Student: A phenylalanine on a strand of ParE, a plasmid stabilization system protein from Hyphomicrobiales, sits amid the patch that this nanobody is modelled to cover.

The target sequence is: MKVTVSPDAREYITTEGRYLRARHPGAARQFLDDVKKLRQALSQFPEMGRQTDEMPAPGVLRFVMGSYLVDYEVGEDEVVILKMRHGRQRPPSVEIEDDFDYEDDASRRFDGP

The starting nanobody is: EVQLVESGGGLVQAGGSLRLSCAASGFTDIFYYMGWYRQAPGKQRVVVASIFSGGGTNYPDSVKGRFTISRDNAKNTVYLQMNSLKPEDTAVYYCAKGDLGSGDIDHWGQGTQVTVSS

In silico complex, binder last:
Amino acid sequence: MKVTVSPDAREYITTEGRYLRARHPGAARQFLDDVKKLRQALSQFPEMGRQTDEMPAPGVLRFVMGSYLVDYEVGEDEVVILKMRHGRQRPPSVEIEDDFDYEDDASRRFDGP
Amino acid sequence: EVQLVESGGGLVQAGGSLRLSCAASGFTDIFYYMGWYRQAPGKQRVVVASIFSGGGTNYPDSVKGRFTISRDNAKNTVYLQMNSLKPEDTAVYYCAKGDLGSGDIDHWGQGTQVTVSS
């Protein structure tokens, strides 16, 4: 089944990847690899998530991906990743990330905190 | 090294209940599922319950409504509650760990015998 990523979810993934790269390059690589694995798993197991009270809409499920909550919709021909967010409180350092340019170079590493 | 250790099998009368446990250790994957499979004599091993790492569950029609898979994250243990047992549920029950990317089972437990007498 085809898996697509909404603009909101794509923006979150880009921002989180940048945040992690500035603090812990190994965690950034793992996060991006987990996103790739998430898409592969949803393609094969679109019903692997569960319905939650927070999003009680038909066809919308949530998958817990480590510390992240992934909300997605199962349609006829595709799965759409609607939203991703962190499930727990996070240190306030997102503003520092606004000055950091994102580069998708697998050989590049970022120092963590 | 992944370890899956089943327990809770035994002899039970038809209509009875039994709870299987699978103590799991030795992995940190977040894209996996756990499952219970059974193999009756002379038959292929077949799935009877699955629980995804994200919390979703799945059952074949033959056990739906009678079997419940659950997970205790603190104990890293997966359970199979079997109610309204029938003689045709007699089998060796295996705990298994599968990979969500490939869908393949990558580890099996040793199995535990469940015998349902009429």

How do the two meet?

Tutor: Every structure and binding effect we discuss is computed, and none is measured. Numbering runs sequentially along each chain, without an antibody scheme. Your phenylalanine is ParE's F63, which forms a hydrophobic patch with L38, F45, M48 and M65. The binder meets it with I30 and F31 in CDR1, F52 and G56 in CDR2, and L100 in CDR3. Swaps are always in the binder, and each mutant is compared with the baseline, the best design so far.

Student: I30 rests against the target's D34, M65 and G66. S102 grazes its Q44, and G103 its Q44 and F45. Is I30V/S102L/G103I predicted to bind less or more avidly than the baseline?

Tutor: Less avidly, and with no reliable pose to inspect. Valine shortens a CDR1 contact while CDR3 gains bulk, and either could be responsible.

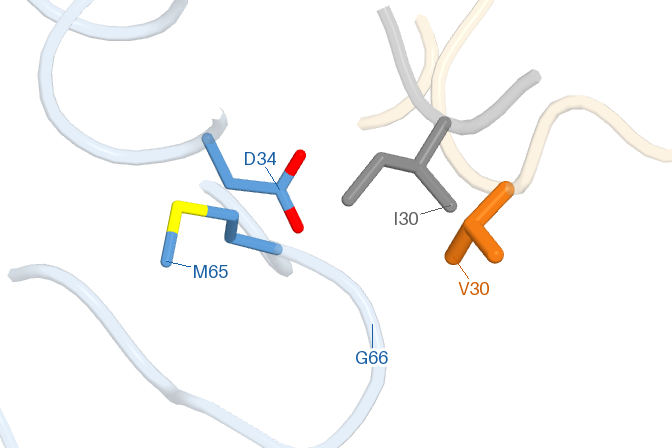
I30V is overlaid on the earlier pose near target D34, M65 and G66, with the old side chain gray, the new one orange and target residues blue. Here and below, any dashes link polar atoms that lie close in one sampled model; the discussion ignores those that don't recur across predictions.

Student: F31 nestles among the target's D34, K37, L38, F63 and M65, next to the binder's I30, while G101 only brushes target Q44. Does I30P/F31A/G101P gain or lose affinity?

Tutor: It loses predicted affinity, and its placement is uncertain. Removing such a well-surrounded ring is a plausible cause, though the two prolines prevent a clean attribution.

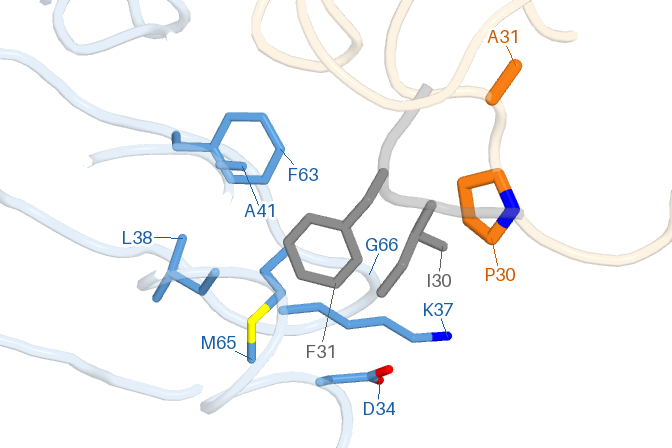
F31A and I30P are overlaid on the earlier pose by target D34, K37, L38, F63 and M65.

Student: S53 in CDR2 lightly touches target F63, as G103 does target Q44 and F45. After S53H/G103L, does the nanobody bind more or less avidly?

Tutor: Less avidly, the prediction suggests. No dependable pose emerges, so I can only suppose that one of these small residues has little room to grow.

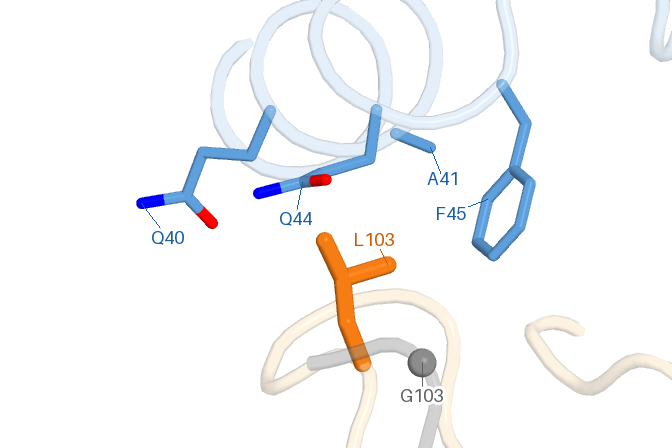
G103L is shown with target Q40, A41, Q44 and F45.

Student: S102 makes only a glancing contact with target Q44. Can S102G out-bind the baseline?

Tutor: No, it is predicted to fall short, without a settled pose. That faint contact hardly explains the loss. Perhaps glycine loosens an already glycine-rich CDR3, making it costlier to order on binding.

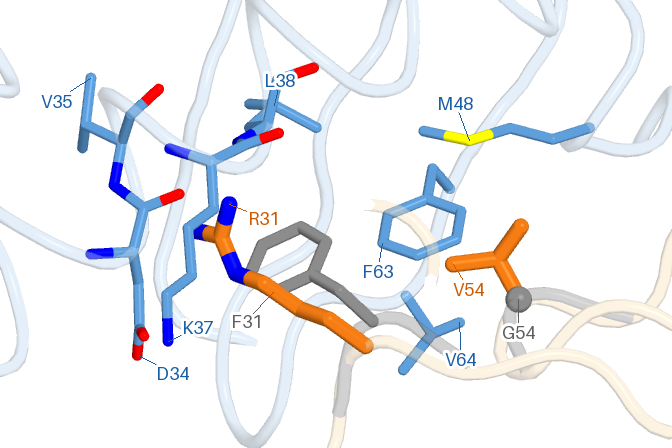
S102G is shown beside target Q44.

Student: F52 lies against the target's F45 and M48. Briefly, what does F52L do to binding?

Tutor: It impairs predicted binding and leaves the pose unclear. Leucine is still hydrophobic, so this single swap suggests that the size or flat face of the ring matters here.

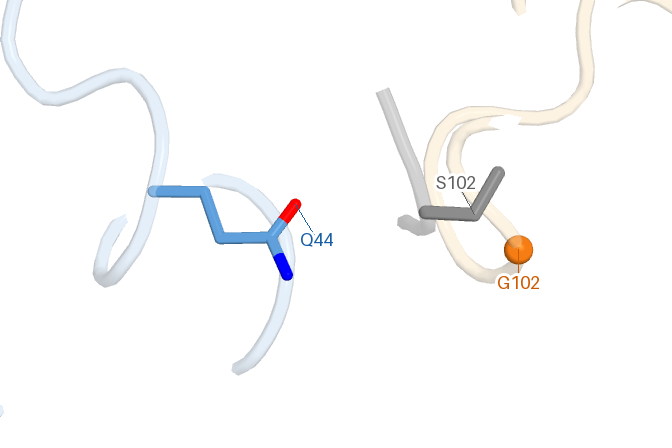
"""

Student: G101 skims target Q44. Is G101P alone tolerated without loss of affinity?

Tutor: Yes, and predicted affinity even improves, so it joins the baseline. P101 settles against Q40 and A41 on the target's helix, although the binder's L100 loses contact with target F63. Proline probably supplies a small packing surface and stiffens the loop. This also points to the CDR1 swaps as the trouble in I30P/F31A/G101P.

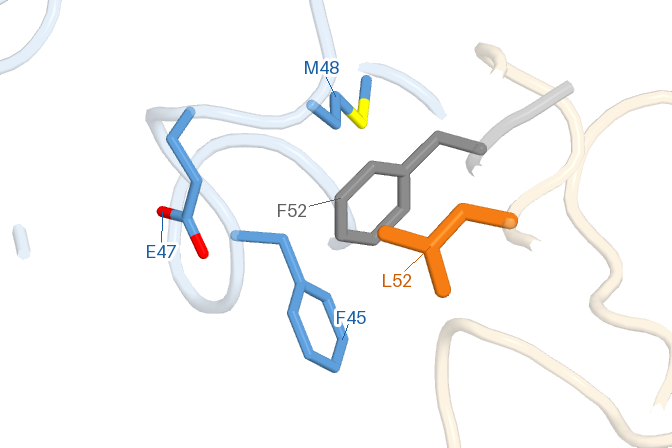
For comparison, the earlier F52L swap is shown with target F45, E47 and M48.



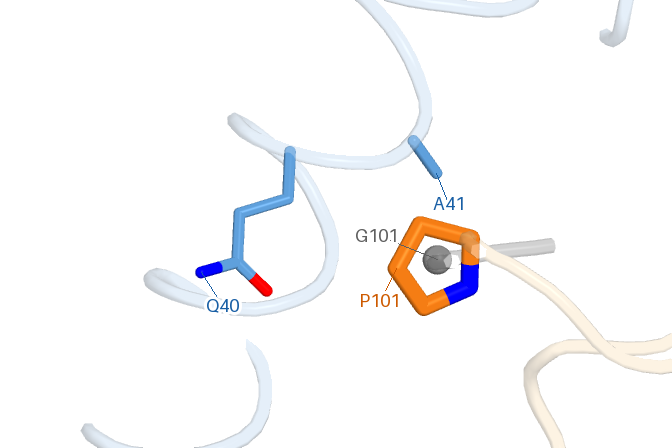
G101P is shown with target Q40 and A41.

Student: F31 sits by the target's D34, L38 and F63, G55 grazes its M48 and R50, and G56 shares a backbone-to-backbone hydrogen bond with that M48. Does F31E/G55P/G56R bind less or more avidly than the baseline?

Tutor: Far less avidly, by prediction, with no trustworthy pose. Glutamate would put a charge in a largely oily site, and replacing both glycines may distort CDR2.

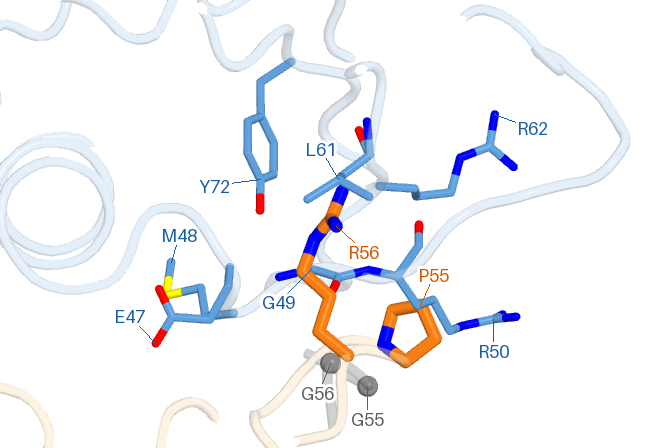
G56R and G55P are overlaid on the earlier pose near target E47, M48, G49 and R50.

Student: G54 lightly touches the target's M48, R50, R62, F63 and V64, and the next two glycines also meet that M48. Tell me whether G54F/G55P/G56L gains or loses affinity.

Tutor: It loses a great deal of computed affinity, and its contacts cannot be assigned. Glycine allows backbone angles that other residues resist, so the turn may not survive losing all three.

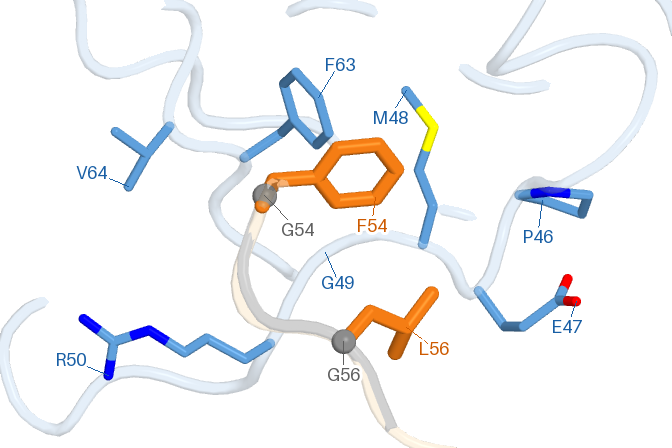
G54F and G56L are overlaid on the earlier pose near target M48, R50, F63 and V64.

Student: I30 now leans on target M65, and F52 on target F45, E47 and M48. After I30P/F52H, is binding stronger or weaker?

Tutor: Much weaker in the prediction, with no clear docking position. Histidine is a smaller, more polar ring that may suit this surface poorly, but proline could also bend CDR1.

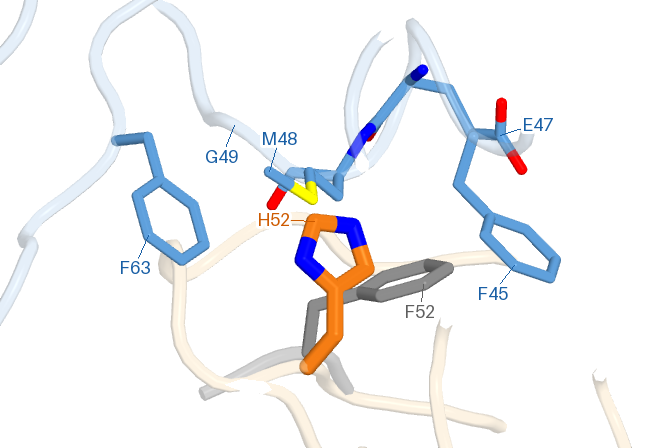
F52H is overlaid on the earlier pose by target F45, E47 and M48.

Student: P101 rests on the target's Q40 and A41, while G54 and G55 both brush its M48 and R50. Can G54I/G55W/P101W out-bind the baseline?

Tutor: No, it is expected to fall far short, and it finds no convincing pose. It gives up the helpful proline and adds bulk to two loops, which may crowd the interface.

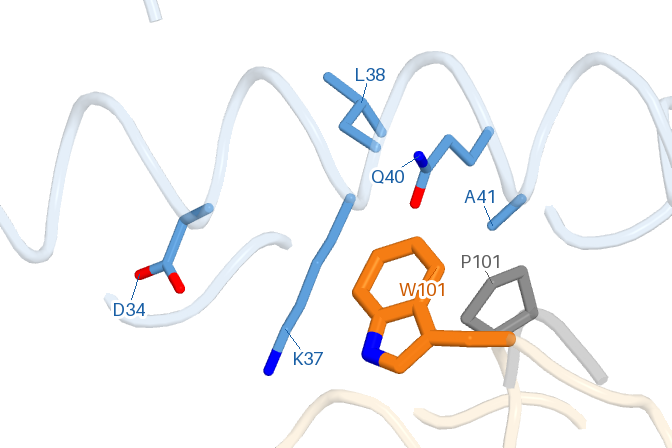
P101W is overlaid on the earlier pose near target K37, Q40 and A41.

Student: F31 contacts the patch around target F63, N58 in CDR2 just reaches target E47, and L100 meets target F45. In brief, how does F31V/N58H/L100A affect binding?

Tutor: It greatly impairs modelled binding. The pose is unresolved, but shrinking two hydrophobic contact residues probably leaves gaps. The histidine's part cannot be separated out.

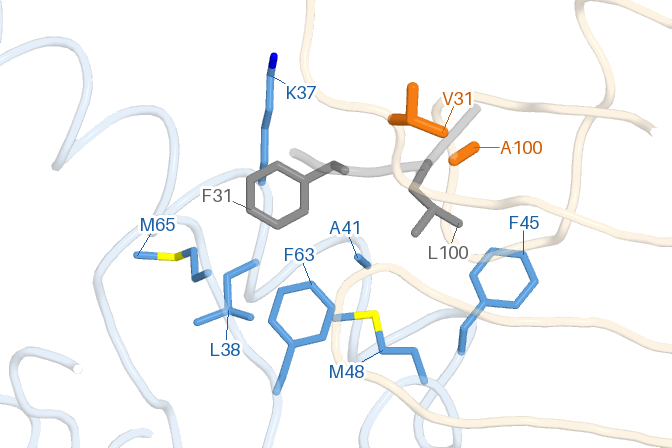
F31V and L100A are overlaid on the earlier pose by target L38, F45, F63 and M65.

Student: With L100 lying against target F45, is L100W tolerated without loss of affinity?

Tutor: No, predicted affinity drops sharply, and no firm pose remains. Tryptophan may be too large. Alanine also appears in a losing mutant, so a medium-sized side chain may fit best, though only tryptophan is tested alone.

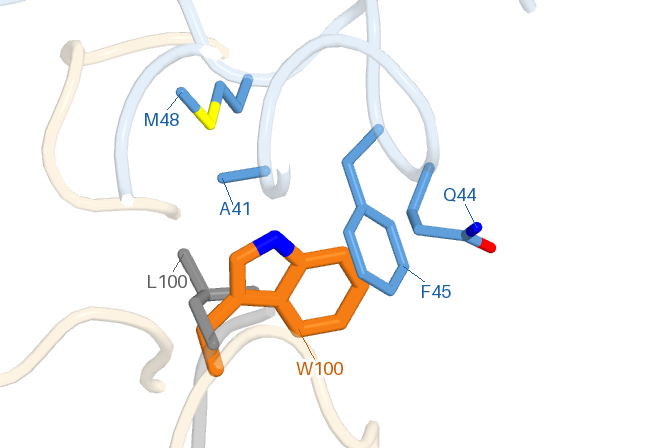
L100W is overlaid on the earlier pose near target A41, Q44, F45 and M48.

Student: The binder's Y33 and S102 have no steady target contact at this stage, whereas F52 touches target F45, E47 and M48. Does Y33F/F52Y/S102P bind less or more avidly?

Tutor: Far less avidly, as computed, with its placement in doubt. A hydroxyl at position 52 may be hard to bury, or a second consecutive proline may misshape CDR3.

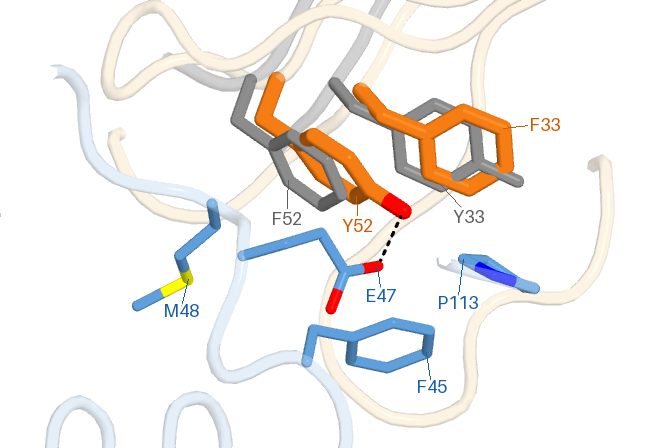
F52Y and Y33F are shown with target F45, E47, M48 and P113.

Student: The binder's M34 in CDR1 and its D104 and I105 in CDR3 make no lasting contact with ParE. Does M34I/D104E/I105V gain or lose affinity?

Tutor: It gains predicted affinity, and all three swaps enter the baseline. The new residues make no steady contact either, so the interface does not explain the gain. Better internal support for the loops is one possibility.

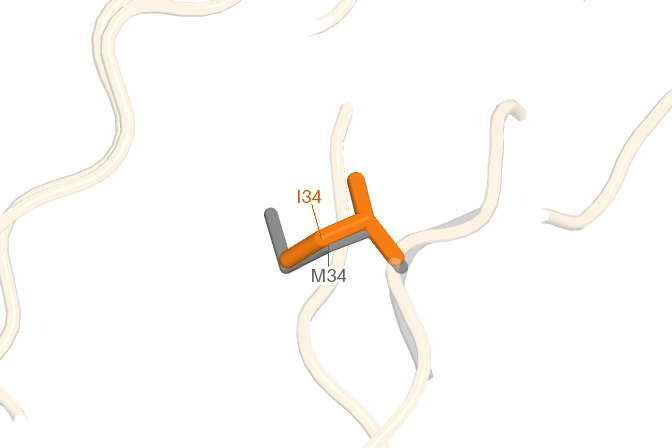
M34I is shown with no target residue close enough to draw.

Student: Here I30 touches the target's D34 and M65, and F31 touches those plus K37, L38 and F63. After I30Y/F31H, does the nanobody bind more or less avidly?

Tutor: Less avidly, it seems from the model, and in a different pose. H31 lies against target V80, while Y30 has no consistent partner. The shift fits the idea that F31 anchors CDR1, although both swaps could contribute.

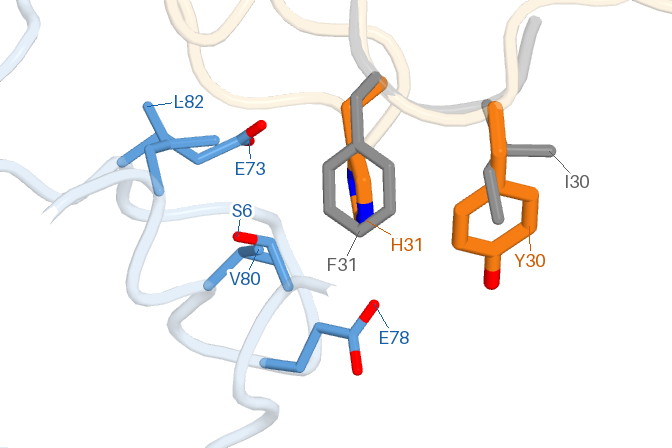
F31H and I30Y are shown near target E78, V80 and L82, with the old binder laid onto the new pose.

Student: G56 has its backbone hydrogen bond to target M48, and N58 now lacks a steady contact. Can G56A/N58K out-bind the baseline?

Tutor: Yes, it is predicted to, and both swaps are kept. A56 packs against target M48 in place of the hydrogen bond, while K58 has no stable partner in this model. A methyl may fit where arginine and leucine are too large, or lysine may favor the nearby target E47.

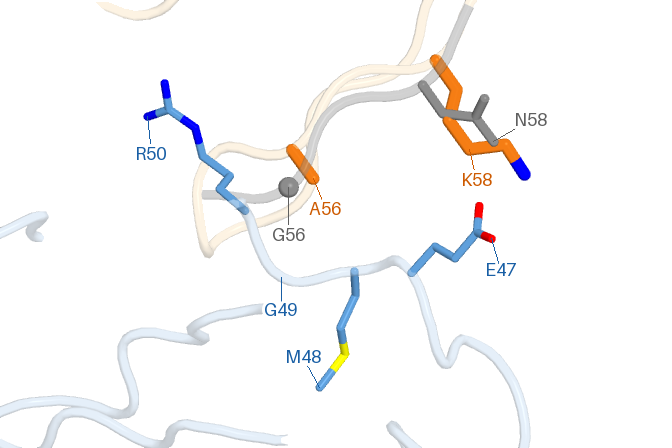
G56A and N58K are shown with target E47, M48, G49 and R50.

Student: I30 contacts target D34 and M65, Y33 has no regular partner, and G54 grazes target R50 and F63. Briefly, what about I30E/Y33A/G54Q and binding?

Tutor: It improves predicted binding and becomes the baseline. E30 lies along the target's F63 and M65 and hydrogen-bonds to its G66 backbone. Q54 packs against target F63 and V64, hydrogen-bonds to the V64 backbone, and uses its own backbone to bond with target R50. A33 makes no steady contact.

Elsewhere, the binder's D29 gains a salt bridge to target K37, and L100 picks up target A41 and M48, while A56 loses that M48 and P101 that A41. Glutamate and glutamine may suit the patch because their unbranched stems cover hydrophobic surface while their polar tips reach backbone. Still, no swap is isolated, and A33 could help indirectly.

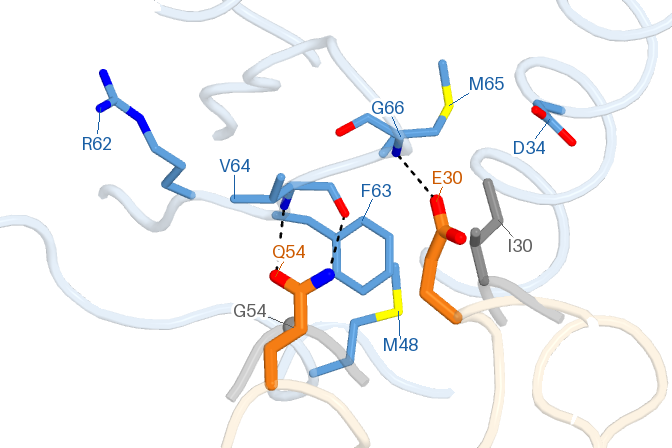
G54Q and I30E are shown with target F63, V64, M65 and G66.

Student: F52 still meets target F45, E47 and M48. P101 now rests on target K37 and Q40, with a backbone hydrogen bond to Q44. Is F52M/P101E tolerated without loss of affinity?

Tutor: No, the predicted loss is large, and no reliable pose remains. Two rings become flexible chains, probably sacrificing both shaped packing and loop rigidity.

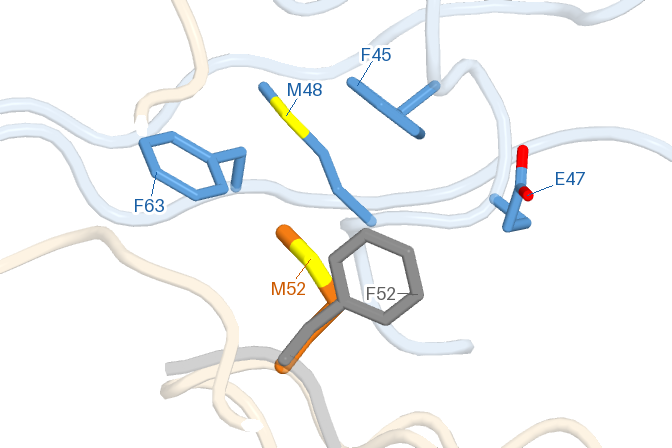
F52M is overlaid on the earlier pose by target F45, E47, M48 and F63.

Student: Which design comes out best overall?

Tutor: The one carrying I30E/Y33A/M34I/G54Q/G56A/N58K/G101P/D104E/I105V. It is predicted to bind far better than the start, and its interface is modelled with confidence.

Its sequence is: EVQLVESGGGLVQAGGSLRLSCAASGFTDEFYAIGWYRQAPGKQRVVVASIFSQGATKYPDSVKGRFTISRDNAKNTVYLQMNSLKPEDTAVYYCAKGDLPSGEVDHWGQGTQVTVSS

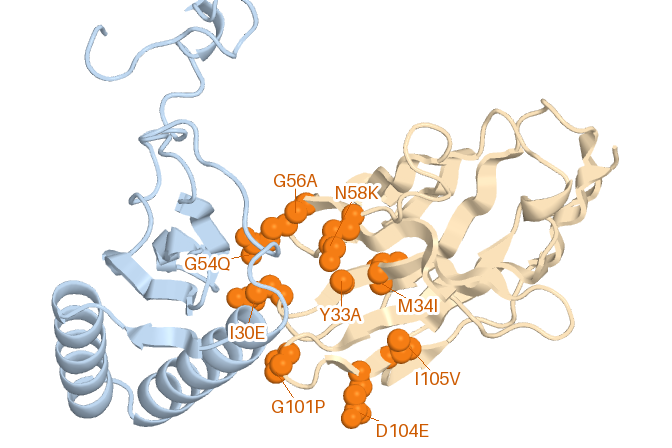
The whole final complex shows the target in pale blue and the binder in pale orange, with side chains that differ from the start as orange spheres.

Student: What does this target want from a binder?

Tutor: The predictions favor a hydrophobic center made of the binder's F31 against target L38, F63 and M65, its F52 against target F45 and M48, and its L100 against target A41, F45 and M48. They also favor proline at 101 beside the target's helix, the only gain traced to a single swap.

Around that center they favor polar partners, though the evidence comes from combined swaps. The binder's E30 and Q54 reach the backbone of target G66 and V64. In the final model, its D29 and K58 form salt bridges with target K37 and E47, and the backbones of its P101 and S102 bond to target Q44.

They disfavor replacing either phenylalanine, putting tryptophan at 100 or glycine at 102, and loading positions 54 to 56 or 103 with bulky hydrophobic residues. The favored binder keeps its closely fitted center, steadies CDR3 and adds polar contacts at the rim.